Designing a minibinder for a Corynebacterium carrier domain-containing protein

The target is a carrier domain-containing protein from Corynebacterium, possibly just one domain of it.

Target sequence: MSLSPVELRADVAALLGVSVEALDDAAPLTDQGLDSMRLITLIEQWRAKGTEVDFFTISSLPCLRDWESYVCGEGSI

Starting binder: MSAAERRRIRRFLRFYKKYMAYIERKMRILKRRYRRLQRRLRTAGGREARRIRRKLRRIRSRLYWAGPAYLMMRADYYELKAQL

All structures and changes in binding here are predicted, not measured.

Step 1. Q: What is the verdict on Y22L with I23Y: tighter, looser or the same predicted binding? A: Much looser, so neither is kept. In the binder's first helix, Y22 hydrogen-bonds to target D54 and leans on target F56, while I23 meets target F55 and F56. The variant cannot be placed reliably. Losing the hydrogen bond or crowding the phenylalanines could be responsible.

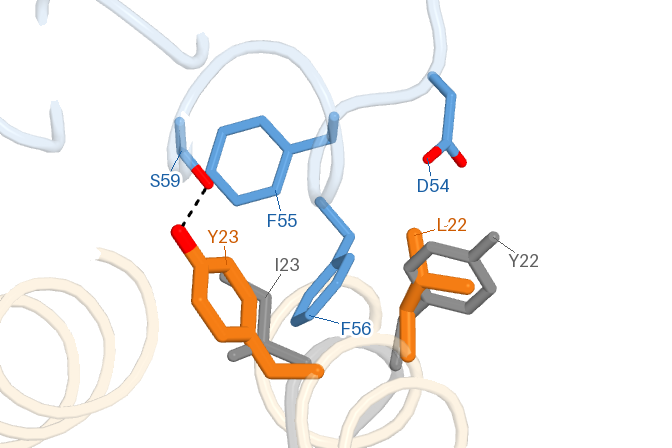
Changes I23Y and Y22L beside target D54, F55, F56 and S59, with old side chains gray, new ones orange and target residues blue. Each close-up shows one of several predicted models, with close polar atoms joined by dashes; some don't hold up in repeat predictions, and the text doesn't count them.

Step 2. Q: Assume F15H and Y19K are introduced. Is binding predicted to drop? A: Yes, sharply, and both are discarded. Binder F15 and Y19 cover target I40 and E44, and Y19 also hydrogen-bonds to target E44 and R47. No dependable complex emerges, perhaps because polar replacements make a poor cover for the greasy I40.

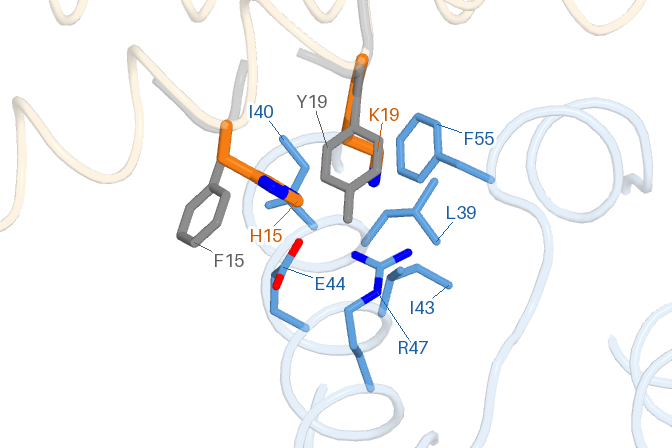
Y19K and F15H, overlaid on the earlier pose, near target I40, E44, R47 and F55.

Step 3. Q: Suppose the binder receives F12W and W65Y. What happens to its binding? A: It is predicted to improve, and both carry forward. Binder F12 touches target M37, whereas the larger W12 also reaches target I40. In the second helix, Y65 keeps the tryptophan's contacts with target S60 and P62. Binder Y22 also picks up target F55. Wider hydrophobic coverage may explain the gain, though neither change is tested alone.

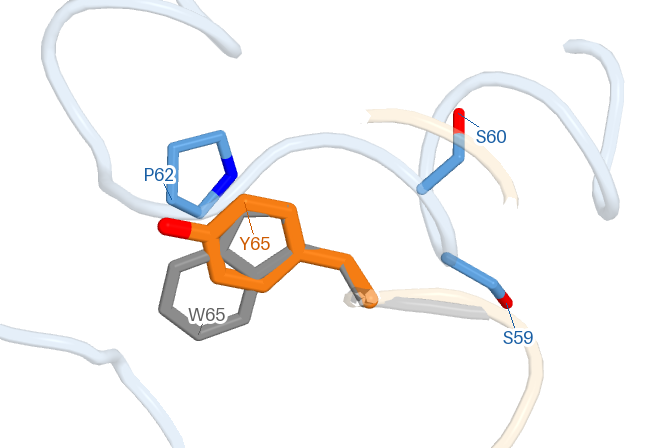
W65Y beside target S59, S60 and P62.

Step 4. Q: Is predicted binding impaired by F15M, I23P and A66S together? A: Yes, severely, and none stays. Binder F15 lies against target I40 and E44, I23 against target F55 and F56, and A66 against F56. The variant's placement is uncertain. Proline tends to disrupt helices, making it a suspect, but the other changes may contribute.

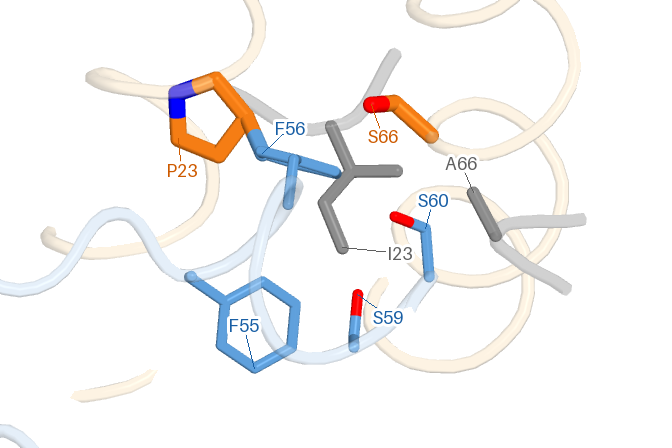
I23P and A66S near target F55, F56, S59 and S60.

Step 5. Q: Does a variant with W12Y and A66S retain less predicted affinity than the best design so far? A: Yes, far less, so it is set aside. It has no reliable bound arrangement to inspect. Tyrosine may cover target M37 and I40 less well than binder W12 does, and serine may put an unwelcome hydroxyl beside target F56.

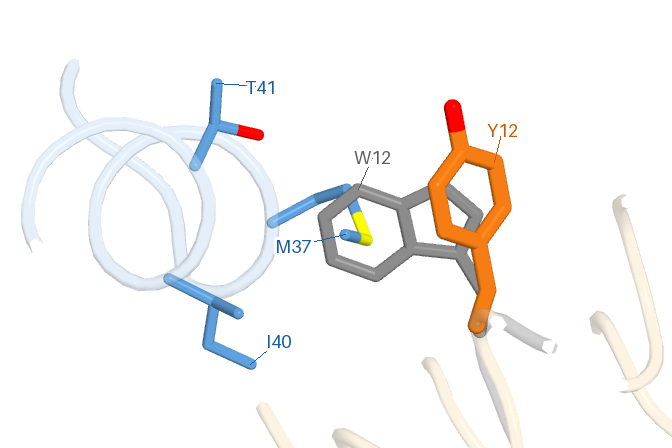
W12Y near target M37, I40 and T41.

Step 6. Q: How does predicted affinity respond to K26G? A: It rises greatly, and the change is kept. Binder K26 presses against target F56, which glycine only grazes. Binder A66 gains contact with target S60, while binder Y22 lets go of target D54 and F56. Since glycine usually destabilizes helices and contacts are lost, the benefit plausibly comes from giving F56 room.

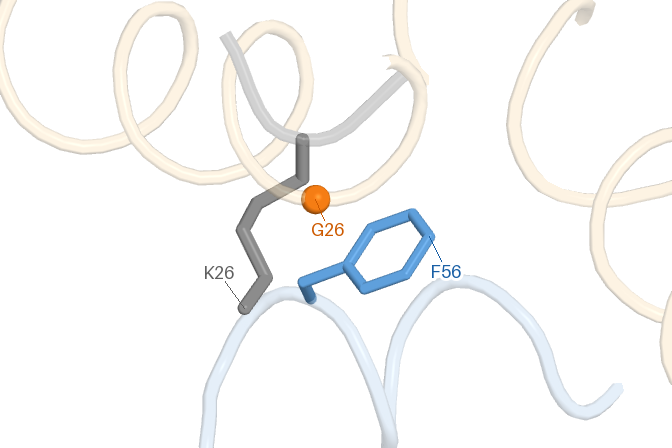
K26G next to target F56.

Step 7. Q: With F15L, Y22E and Y65W, is predicted binding tighter, looser or the same? A: Tighter, and this becomes the best design so far. Binder L15 still meets target I40 and E44. E22 trades the tyrosine's contact with target F55 for a salt bridge to target R47. The restored W65 reaches target P28 as well as S60 and P62. Binder Y16 gains a hydrogen bond to target S36, and binder Y19 settles against R47. Charge pairing and a broad ring against prolines may both help.

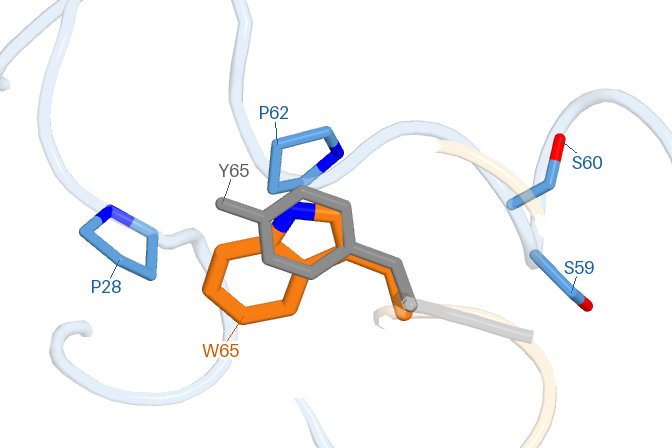
Y65W among target P28, S59, S60 and P62.

Step 8. Q: Assume L15F, E22Q and R62E are made. Is binding expected to drop? A: Yes, so they are not adopted. Binder F15 meets the same residues as leucine, but neutral Q22 forfeits the salt bridge to target R47. Binder E62 still touches target S60, without arginine's hydrogen bonds to target T57 and S60. These lost polar interactions are a likely cause.

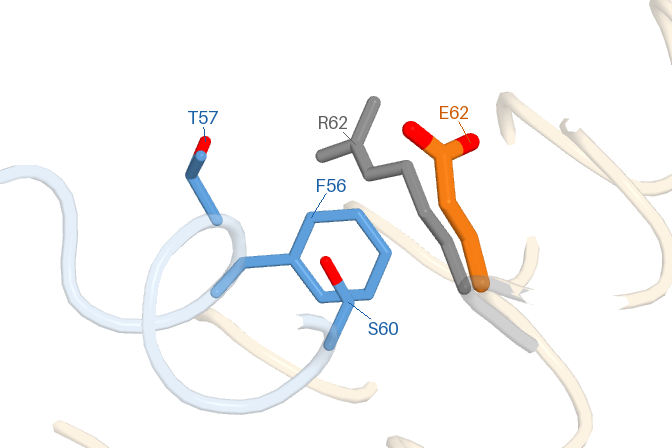
R62E near target F56, T57 and S60.

Step 9. Q: Suppose Y19L and I23L are introduced. What becomes of binding? A: It is predicted to weaken, and both are dropped. Binder L19 keeps target I40 and F55 but loses I43, E44 and R47, hydrogen bonds included. Binder L23 retains target F55 and F56 and adds S59. Leucine apparently supplies only part of what tyrosine offers at 19, though the effect of L23 cannot be separated.

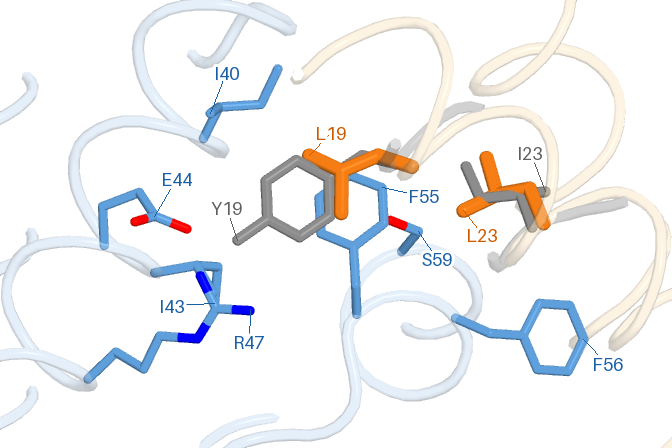
Y19L and I23L with target I40, I43, E44, R47, F55, F56 and S59.

Step 10. Q: Do I23W and G26I impair predicted binding? A: Yes, heavily, and neither is retained. Binder W23 meets target F55 and F56 as isoleucine does, and binder I26 now rests against F56. The contacts alone do not explain the loss, but added bulk may crowd that ring.

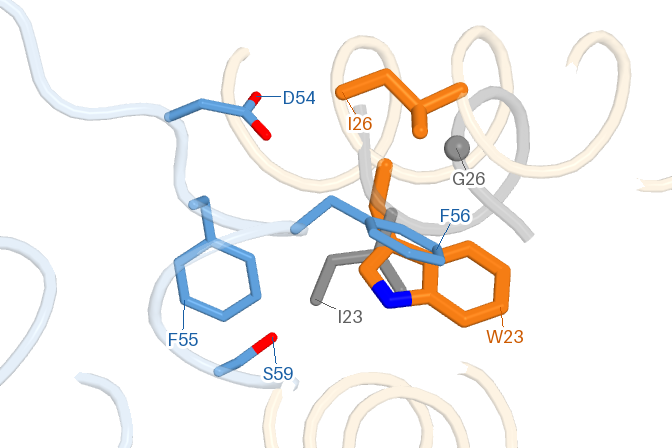
I23W and G26I beside target D54, F55, F56 and S59.

Step 11. Q: Does the R8T, G26E variant hold less predicted affinity than the best design so far? A: Yes, much less, so it is abandoned. Binder position 8 has no consistent target contact either way. E26 puts a charged side chain against target F56, while binder E22 leaves target R47 and sits near the like-charged target D54. Crowding and repulsion are both plausible.

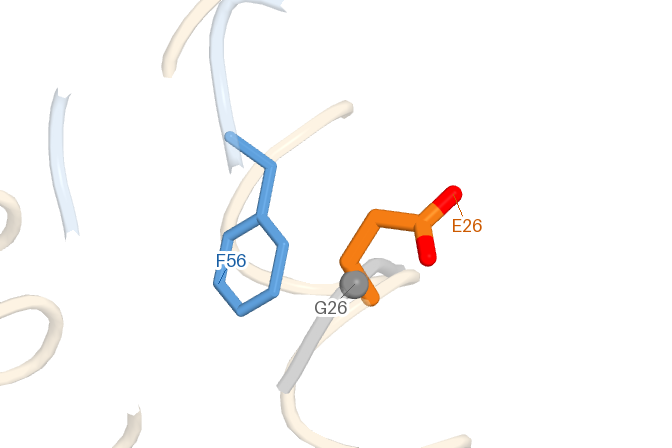
G26E next to target F56.

Step 12. Q: What do Y19E, L30K and D76L do to predicted affinity? A: It falls steeply, and all are rejected. No trustworthy complex is obtained. The changes remove binder Y19's ring, replace binder L30 with a charge beside target F56, and eliminate binder D76's ability to hydrogen-bond to target S36. Any of these could matter.

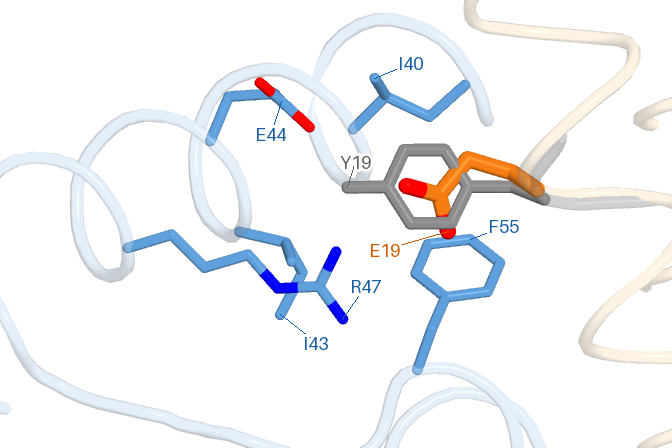
Y19E, overlaid on the earlier pose, near target I40, I43, E44, R47 and F55.

Step 13. Q: Tighter, looser or the same: what is predicted for M27P, L30D and R62N? A: Far looser, so none carries forward. Binder P27 and D30 still touch target F56, but proline probably strains the helix and aspartate is a poor partner for a nonpolar ring. Binder N62 hydrogen-bonds to target S60 but no longer to T57, and binder W65 loses target P28 and P62.

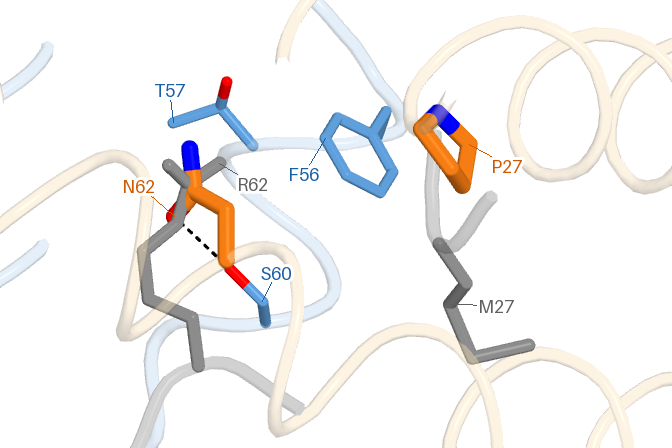
R62N and M27P near target F56, T57 and S60.

Step 14. Q: Assume Y16W is introduced. Is binding predicted to drop? A: Yes, and tyrosine stays. Binder W16 preserves the hydrogen bond to target S36 and the contact with target I40, and adds M37. However, binder E22 loses its salt bridge to target R47, suggesting that the larger ring shifts the fit farther along the helix.

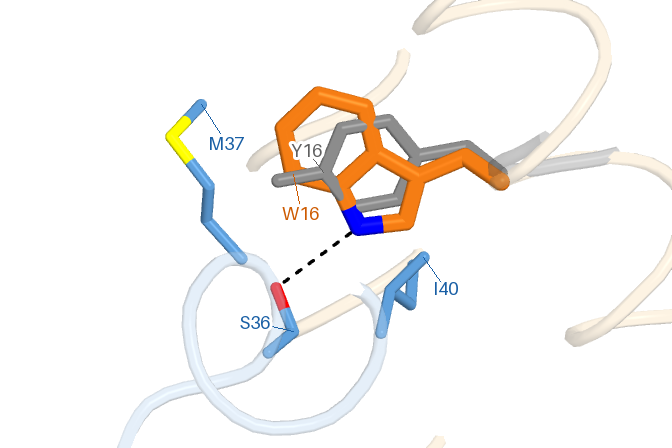
Y16W beside target S36, M37 and I40.

Step 15. Q: Suppose Y19H and A66N are made. How does binding fare? A: It is expected to weaken greatly, and both are left behind. Binder H19 keeps hydrogen bonds to target E44 and R47 but no longer nestles against I43 or R47. Binder N66 adds hydrogen bonds to target S59 and the F56 backbone. These evidently fall short, perhaps because burying polar groups is costly.

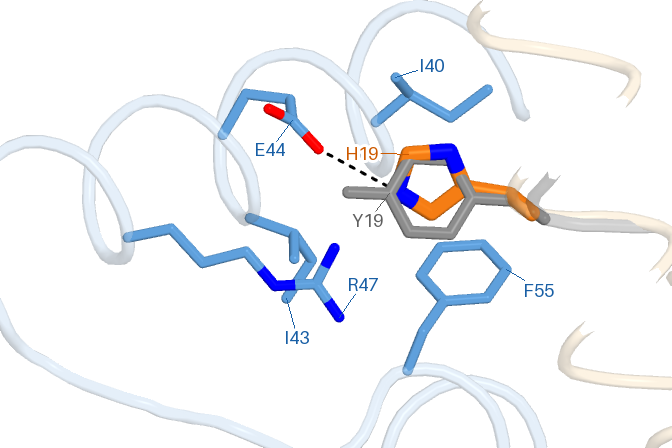
Y19H among target I40, I43, E44, R47 and F55.

Step 16. Q: Is predicted binding impaired by L15R, I23L and A66W? A: Yes, badly, and none is kept. Binder R15 forms a salt bridge with target E44 but gives up I40, while L23 keeps isoleucine's partners. Binder W66 touches target F56 but not S60. Binder M27 loses F56, and binder Y19 loses target I43 and R47, as though tryptophan wedges the surfaces apart.

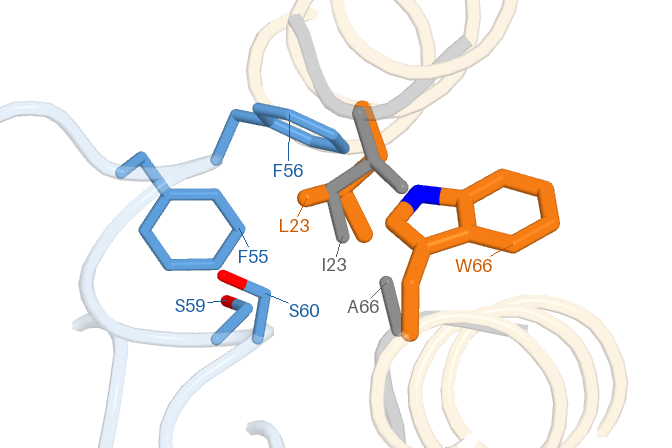
I23L and A66W near target F55, F56, S59 and S60.

The best design overall comes from step 7. It differs from the start by F12W, F15L, Y22E and K26G, and is predicted to bind far better, with a confidently modelled interface.

Final binder: MSAAERRRIRRWLRLYKKYMAEIERGMRILKRRYRRLQRRLRTAGGREARRIRRKLRRIRSRLYWAGPAYLMMRADYYELKAQL

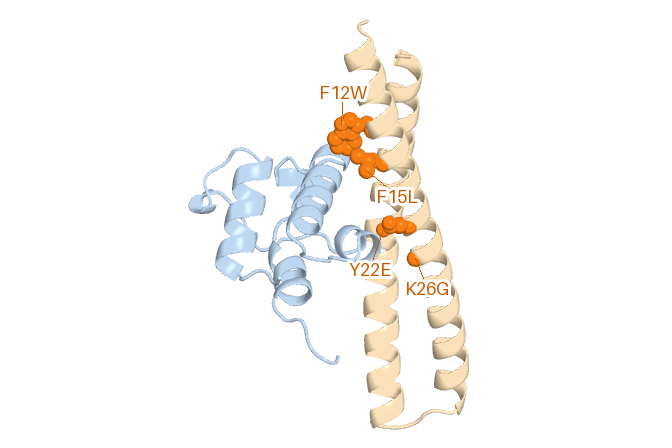
The final complex, with the target pale blue, the binder pale orange and side chains that differ from the start as orange spheres.

What does this target want? The predictions favor nonpolar cover for target M37 and I40, supplied by binder W12, L15 and Y16, with tyrosine preferred to tryptophan at 16. Binder Y19 looks central, pairing a ring against target I40, I43 and F55 with hydrogen bonds to E44 and R47. Around target F55 and F56, the favored binder has hydrophobic I23, M27, L30 and M73, with space left by G26 and A66. Its polar anchors are E22 for target R47, R62 for target T57 and S60, and Y16 and D76 for target S36, while binder W65 covers target P28 and P62.

The predictions discourage replacing binder Y19, putting prolines within the first helix, and adding bulk or charge around target F56. Most of these lessons come from combined changes, and only K26G and Y16W are tested alone. Those two suggest that room for F56 and the fit of the whole interface matter more than an extra contact.